# Reading a minibinder's interface with a RidA family protein

The target, a RidA family protein: MIQRVTVPGLFPPPTYAHASVVEAGTRLAFLAGSVPLDAEGRLVGEGDPVRQAEQVIANLTEQLRAVGSSLDHVLSTEVYVVSAESGTLSAVWDVVEASGLSTGPHSSTLLGVSCLGYPGQLVEITATAAVSDDAPAGVSTTAVSTTPDVSGRERP

The starting minibinder, 63 residues long: GLRYVDDDGRRYTIVIKPLKHPDEKTGAIYIVQFIDEDGQIVKVRFITEEEKEEIERRAREQQ

The two are predicted to dock like this:
């Protein structure tokens, strides 16, 4: 269960939360930054930060699926945009807002940066997500006695 | 929403609506939300009028 928190005394965020809180025992995934490359490593949306953001979110969806999570289970993101223009950042955020990341909604930071790691890359999103409670039945979670046995010597 | 199958054979319900902030650089004036079988928006595209017509045509041909 993910608790999404909006603080009443602060400016109300339209499409993100001020915090995401999880219960003890929740499995977490820390995702590598999602980048706007296709499966062949080609840049998608050269010169086009909005198209790059679309691809980044599609790739993030695949990263999440691979670990048993989904966009609506993302706890937080960092959204990096190569730009000094707030209008460009807003355009990238509109893609995030329209996506499943806003279903939760997640907590987020949106930043303009000087460059990102791949040639021509204009957008990157890092994420931390909760992993589904639907862990496969029959995984070896049968309790083994946890009685401490620090004296494991049986003979002199 | 329309049923839609992409090039990889993945099935979606798509919802197309006007963009809040049209993109003058690319000419995008619509957004497509791709919704999976669990009702989650898993992919989005900002599209032009021409791209909207193509997506709708493909969706109808798949019916």
């Amino acid at each position: 269960m993910i608790q999404r928190v909006t603080v009443p005394g602060l400016f109300p965020p339209p499409t993100y939360a001020h915090a995401s809180v999880v219960e003890a025992g929740t499995r977490l995934a820390f995702l590598a930054g999602s980048v706007p490359l296709d499966a062949e490593g080609r840049l998608v949306g050269e010169g086009d930060p909005v198209r790059q953001a679309e691809q980044v979110i599609a790739n993030l969806t695949e990263q999440l699926r691979a670990v048993g999570s989904s966009l609506d289970h993302v706890l937080s993101t960092e959204v990096y945009v190569v730009s000094a223009e707030s209008g460009t950042l807003s355009a990238v955020w509109d893609v995030v807002e329209a996506s499943g990341l806003s279903t939760g909604p997640h907590s987020s930071t949106l930043l303009g940066v000087s460059c990102l790691g791949y040639p021509g890359q204009l957008v990157e999103i890092t994420a931390t997500a909760a992993v589904s409670d639907d862990a496969p039945a029959g995984v070896s979670t049968t309790a083994v006695s946890t009685t401490p046995d620090v004296s494991g010597r049986e003979r002199p | 929403g329309l049923r839609y199958v992409d090039d990889d054979g993945r099935r979606y319900t798509i919802v197309i609506k006007p963009l809040k902030h049209p993109d003058e650089k690319t000419g995008a004036i619509y957004i497509v939300q791709f919704i999976d079988e669990d009702g989650q928006i898993v992919k989005v595209r900002f599209i032009t009028e021409e791209e909207k017509e193509e997506i709708e045509r493909r969706a109808r041909e798949q019916q």

The site is largely helical. The binder's fourth strand lies along it, with Val42 against target Thr61, Arg45 pairing with target Glu54, and Phe46 resting on target Val50, Asp94 and Val95. Around this strand, binder Arg10, Lys20 and His21 reach acidic target side chains.

All structures and binding effects here are computed, so experiments might show something different. Each trial mutates the template, meaning the best binder so far.

## Trial 1

Is it true that mutating isoleucine 31 to valine, isoleucine 41 to valine, arginine 45 to tyrosine and phenylalanine 46 to tyrosine loosens binding?

True, predicted binding is weaker. In the template, the isoleucines touch target Ala98 and Ser99, and Arg45 forms a salt bridge that tyrosine cannot make. The variant has no reliable pose, so the cause remains open.

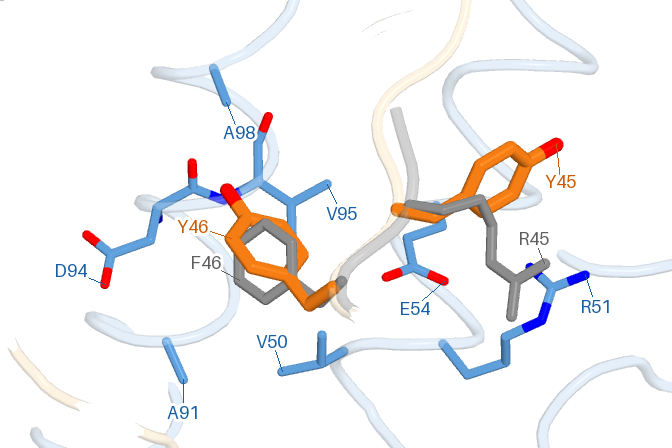
Phenylalanine 46 to tyrosine and arginine 45 to tyrosine, overlaid on the template's pose, with old side chains gray, new ones orange and target residues, including Val50, Arg51 and Glu54, blue. Each close-up shows one of several predicted models, with close polar atoms joined by dashes; the description keeps to bonds found in a majority of the models.

## Trial 2

Is mutating isoleucine 41 to phenylalanine and valine 42 to tryptophan deleterious?

Yes, it is predicted to harm binding. The original residues lie against target Ser99 and Thr61. Adjacent aromatic rings may be hard to accommodate, though the variant's placement is too uncertain to tell.

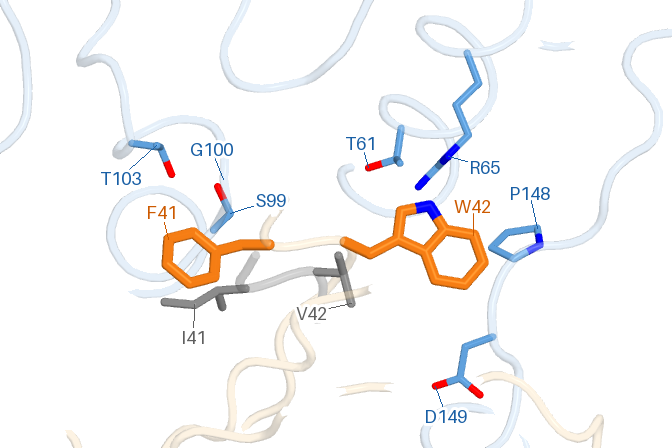
Valine 42 to tryptophan and isoleucine 41 to phenylalanine, with target Thr61, Arg65 and Ser99.

## Trial 3

How do aspartate 23 to glycine and glutamine 40 to lysine change affinity?

They lower predicted affinity. In the template's loops, Asp23 grazes target Val50 and Gln40 rests on target Asp72. Lysine might seem suited to that acid, but no dependable pose emerges, and the contacts leave the loss unexplained.

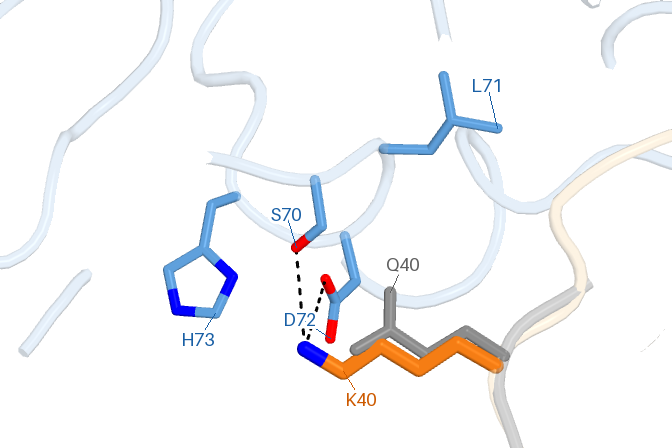
Glutamine 40 to lysine, with target Ser70 and Asp72.

## Trial 4

Is binding preserved with lysine 20 to arginine and isoleucine 41 to leucine?

No, modelled binding is reduced. Template Lys20 pairs with target Glu97, while Ile41 touches target Ser99 and bonds backbone to backbone with Gly100. Both mutations conserve chemical character, yet the variant cannot be placed securely, so shape may matter.

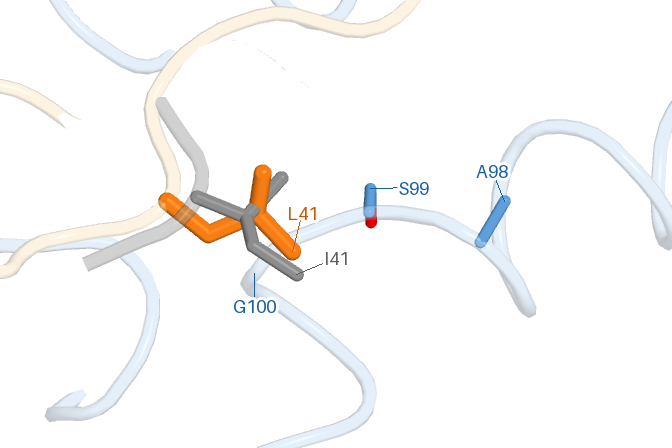
Isoleucine 41 to leucine, with target Ala98, Ser99 and Gly100.

## Trial 5

Is the combination of valine 5 to isoleucine, alanine 28 to arginine and aspartate 38 to arginine affinity-enhancing, affinity-reducing or neutral?

It is predicted to be strongly enhancing. Binder Ala28 has no lasting contact, whereas the longer, positive arginine reaches from its loop to form a salt bridge with target Asp48. Binder positions 5 and 38 lack steady contacts before and after. The bridge is a plausible explanation, though untested alone. All three mutations enter the template.

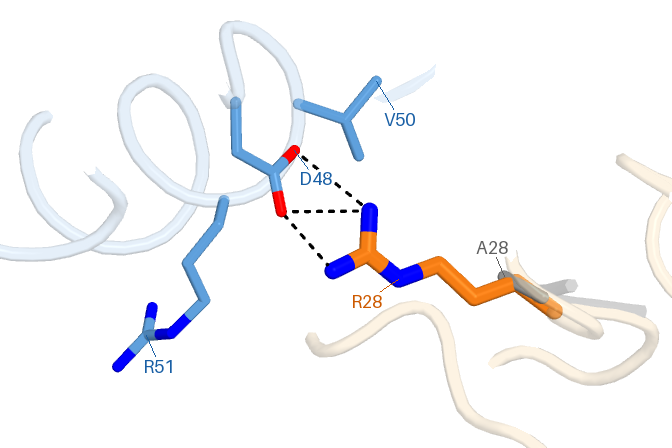
Alanine 28 to arginine, with target Asp48, Val50 and Arg51.

## Trial 6

Is it true that arginine 28 to lysine, glutamine 33 to asparagine, valine 42 to phenylalanine and phenylalanine 46 to valine weaken binding?

True, computed binding is far weaker. Binder Lys28 and Asn33 keep the bonds to target Asp48 and Ala98. However, Phe42 only brushes target Thr61, and the small Val46 loses target Asp94 and Val95. The binder shifts, gaining contact with target Asp94 through Leu19 and His21 but losing links to target Ala58, Glu62 and Gly100. Poorer packing along the strand may be responsible.

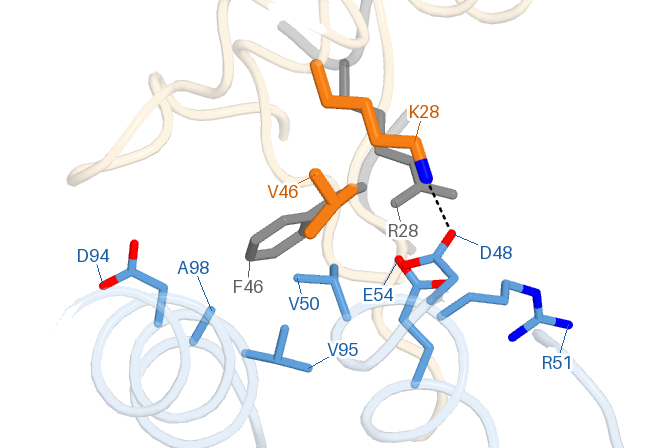
Phenylalanine 46 to valine and arginine 28 to lysine, with target Asp48, Val50, Asp94 and Val95.

## Trial 7

Are lysine 20 to tyrosine, isoleucine 31 to lysine and arginine 45 to lysine together deleterious?

Yes, severely so in the prediction, which yields no trustworthy pose. Tyrosine cannot keep the salt bridge to target Glu97, and binder Lys31 puts a charge where isoleucine covers the nonpolar target Ala98. Either could contribute.

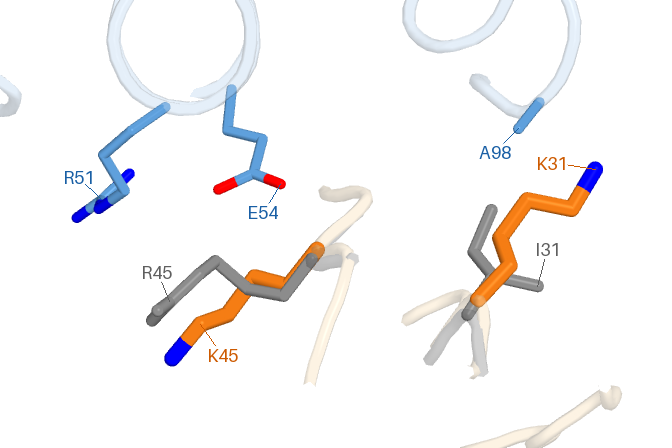
Isoleucine 31 to lysine and arginine 45 to lysine, overlaid on the template's pose, with target Arg51, Glu54 and Ala98.

## Trial 8

What do aspartate 23 to asparagine and valine 42 to tryptophan do to affinity?

They leave predicted affinity about unchanged. Binder position 23 makes no steady contact either way. Trp42 keeps valine's hold on target Thr61 and extends over Glu62 and Arg65, while binder Asp36 gains a bridge to that arginine. Lost contacts with target Gly100 and Ala98 may offset these gains. The template stays as it is.

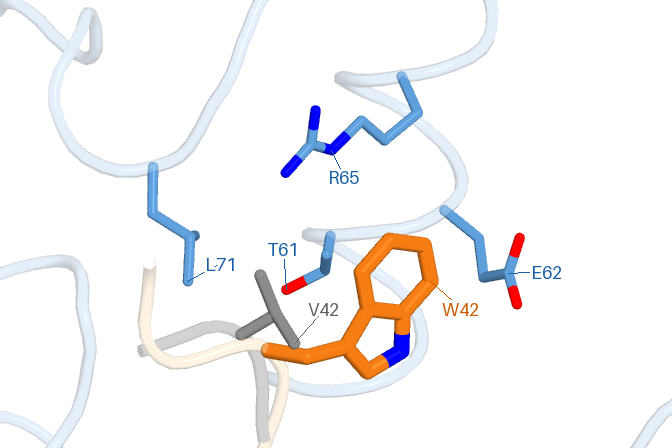
Valine 42 to tryptophan, with target Thr61, Glu62 and Arg65.

## Trial 9

Does binding survive arginine 28 to aspartate, lysine 43 to phenylalanine and phenylalanine 46 to tyrosine?

No, modelled binding falls sharply, and the pose is unresolved. Reversing the charge that pairs with target Asp48 could turn attraction into repulsion. The other mutations may also disturb packing on target Ala58 and around Val50.

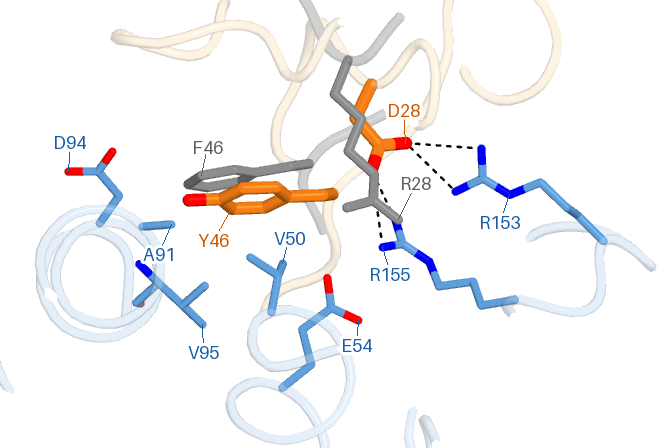
Phenylalanine 46 to tyrosine and arginine 28 to aspartate, with target Val50, Glu54, Asp94 and Val95.

## Trial 10

Do histidine 21 to tyrosine, glutamine 40 to asparagine, isoleucine 41 to glutamine and valine 42 to glutamine enhance affinity, reduce it or leave it alone?

They greatly reduce predicted affinity. Template His21 and Gln40 hydrogen-bond to target Asp94 and Ser70, while Ile41 and Val42 sit against target Ser99 and Thr61. Flexible, polar glutamines may pack less well, but there is no firm pose to check.

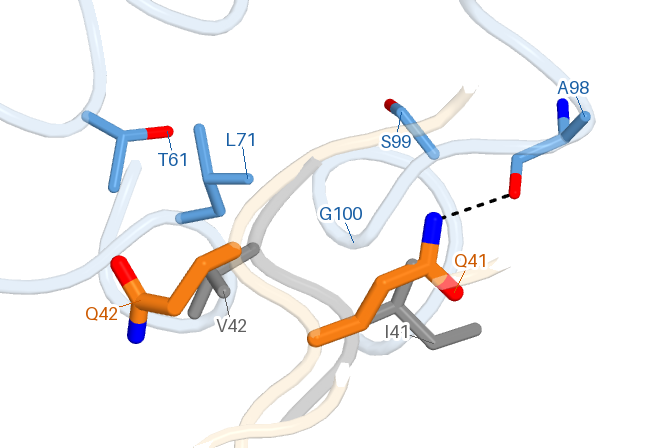
Valine 42 to glutamine and isoleucine 41 to glutamine, with target Thr61, Ser99 and Gly100.

## Trial 11

Is it true that arginine 3 to proline, isoleucine 31 to valine, glutamine 33 to asparagine and valine 42 to tryptophan loosen binding?

False, the variant is predicted to bind more tightly. Trp42 again spans target Thr61, Glu62 and Arg65, and binder Asp36 pairs with that arginine. The shorter Val31 and Asn33 hardly reach target Ala98, which now meets binder Phe46 instead of Val44. The backbone bond to target Gly100 disappears, and binder position 3 still has no steady contact.

Since Trp42 also appears in the neutral trial 8, the gain probably depends on the accompanying mutations. All four join the template.

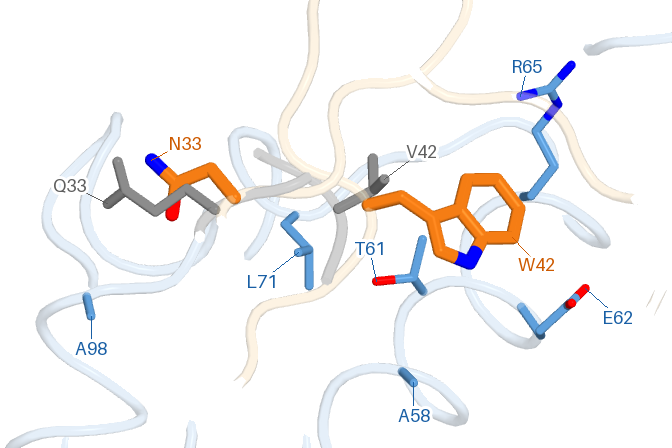
Valine 42 to tryptophan and glutamine 33 to asparagine, with target Thr61, Glu62, Arg65 and Ala98.

## Trial 12

Are glutamine 40 to glutamate and isoleucine 47 to valine deleterious?

No, the pair is predicted to be advantageous. Binder Gln40 skims target Ser70 and Asp72, whereas glutamate sets a like charge near that aspartate. Neither residue at binder position 47 engages the target consistently. These contacts do not explain the gain. Both mutations are carried forward.

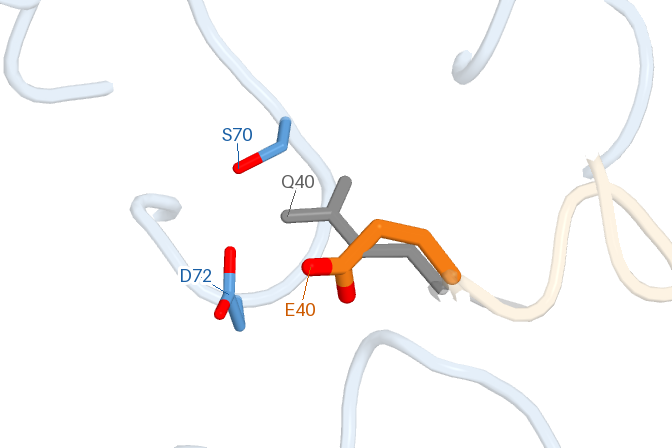
Glutamine 40 to glutamate, with target Ser70 and Asp72.

## Trial 13

How does affinity respond to arginine 10 to valine, arginine 45 to glutamine and phenylalanine 46 to tyrosine?

It is expected to drop steeply. The mutations remove the charges that pair with target Glu62 and Glu54, and add a hydroxyl to the ring lying on target Val50 and Val95. Without a settled pose, any of these could be the cause.

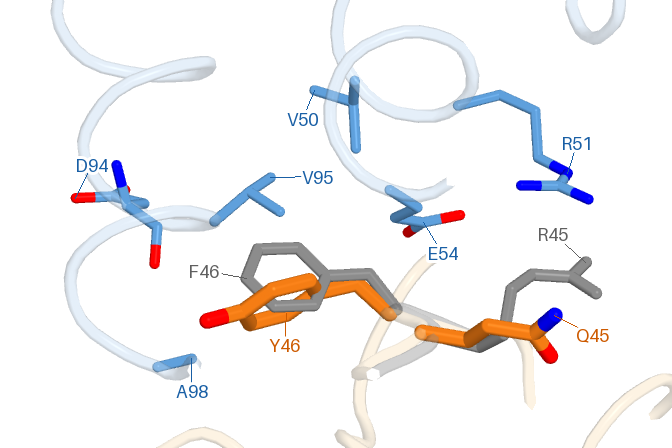
Phenylalanine 46 to tyrosine and arginine 45 to glutamine, overlaid on the template's pose, with target Val50, Glu54 and Val95.

## Trial 14

Is binding preserved with histidine 21 to glutamate, glutamate 37 to leucine, arginine 38 to lysine and arginine 45 to methionine?

No, predicted binding is much reduced. Binder Glu21 loses the hydrogen bond to target Asp94, and Leu37 loses a bridge to target Arg65, while binder Lys38 keeps a positive charge beside it. Met45 still lies on target Arg51 and Glu54 but forms no salt bridge. New bonds to target Arg51 from binder Glu51 and the Phe46 backbone apparently fail to compensate.

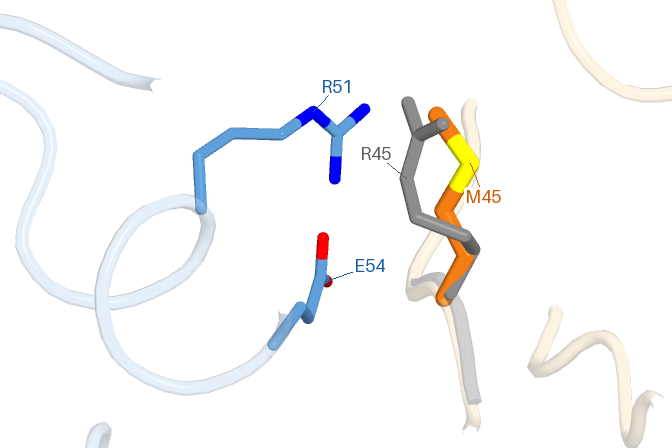
Arginine 45 to methionine, with target Arg51 and Glu54.

## Trial 15

How would you classify lysine 43 to arginine, valine 44 to serine, arginine 45 to lysine and phenylalanine 46 to tyrosine: enhancing, reducing or neutral?

Strongly affinity-reducing, as modelled. This stretch of the template covers target Ala58, Ser99, Glu54 and the patch around Val50. The variant finds no convincing position despite keeping its charges, suggesting that the strand's shape and nonpolar surface matter too.

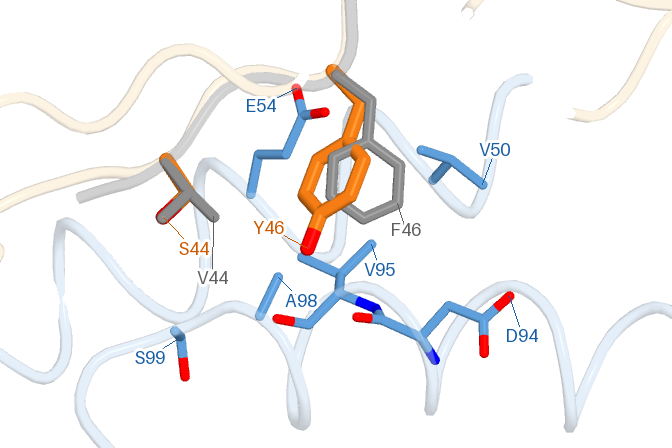
Phenylalanine 46 to tyrosine and valine 44 to serine, overlaid on the template's pose, with target Val50, Val95 and Ser99.

## Trial 16

Is it true that arginine 10 to asparagine and histidine 21 to lysine weaken binding?

True, computed binding is weaker. Binder Lys21 replaces the hydrogen bond to target Asp94 with a salt bridge, but Asn10 gives up the bridge to target Glu62. The new pairing seems not to repay what is lost.

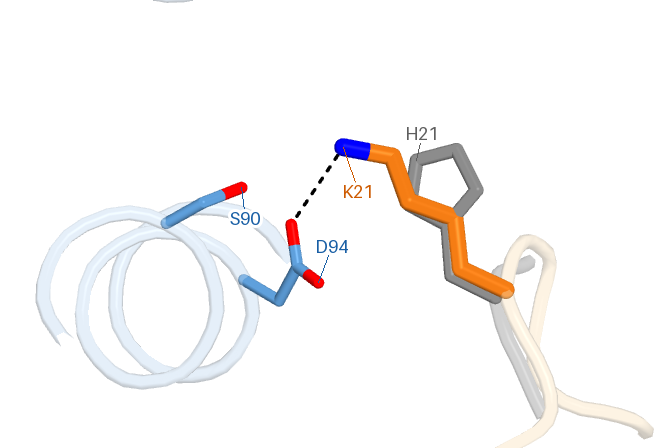
Histidine 21 to lysine, with target Ser90 and Asp94.

## Trial 17

Do lysine 20 to arginine and phenylalanine 46 to arginine harm binding?

Yes, the predicted harm is large, and no clear pose remains. Arg20 could in principle keep lysine's bridge to target Glu97. Arg46, however, brings a charge where phenylalanine covers target Val50, Val95 and Ala98, probably a poor match even with target Asp94 nearby.

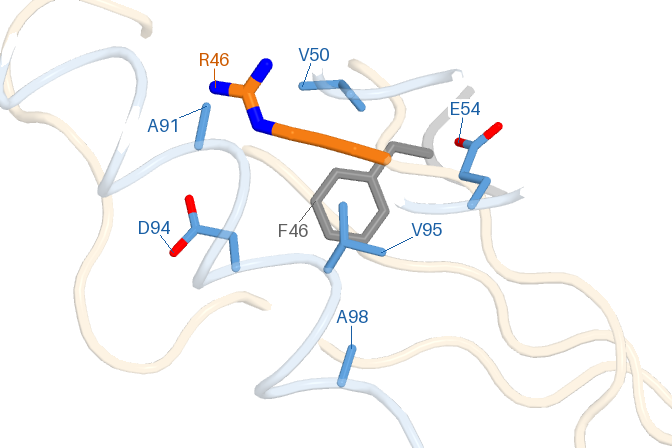
Phenylalanine 46 to arginine, with target Val50, Asp94, Val95 and Ala98.

## Trial 18

How do arginine 10 to asparagine, histidine 21 to methionine, glutamate 37 to glutamine and arginine 45 to aspartate change affinity?

They lower predicted affinity greatly. The original residues bond to target Glu62, Asp94, Arg65 and Glu54, respectively. The variant's placement is uncertain, but removing these partners and offering an acid to target Glu54 plausibly spoils the charge match.

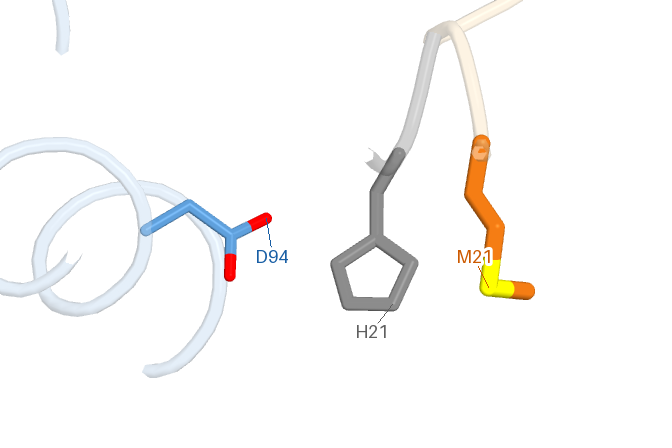
Histidine 21 to methionine, overlaid on the template's pose, with target Asp94.

## What does this target want?

The best design carries the mutations of trials 5, 11 and 12, and is predicted to bind far better than the starting one.

Its sequence: GLPYIDDDGRRYTIVIKPLKHPDEKTGRIYVVNFIDERGEIWKVRFVTEEEKEEIERRAREQQ

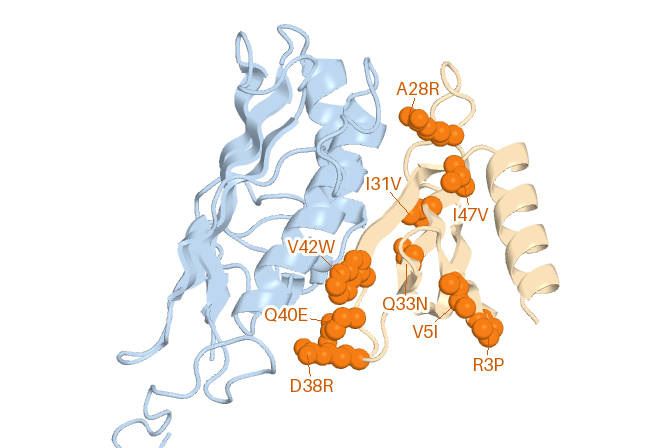
The final complex, with the target pale blue, the binder pale orange and side chains that differ from the start as orange spheres.

The predictions favor an interface built on binder residues 42 to 46. Phe46 covers the mostly nonpolar patch of target Val50, Val95 and Ala98, Arg45 pairs with target Glu54, and Lys43 and Val44 rest on target Ala58 and Ser99. Trp42 adds a broad ring across target Thr61, Glu62 and Arg65, though its value seems to depend on other mutations.

Around that strand, they favor complementary polar partners: binder Arg28, Arg10, Lys20 and His21 for target Asp48, Glu62, Glu97 and Asp94, and binder Asp36 and Glu37 for target Arg65. Some like-charge neighbors are tolerated, as with binder Glu40 near target Asp72.

They disfavor removing or reversing the paired charges, and replacing binder Ile41, Arg45 or Phe46, even with similar residues. Because every trial combines mutations, these preferences are inferred from recurring patterns, and no single residue's contribution is established.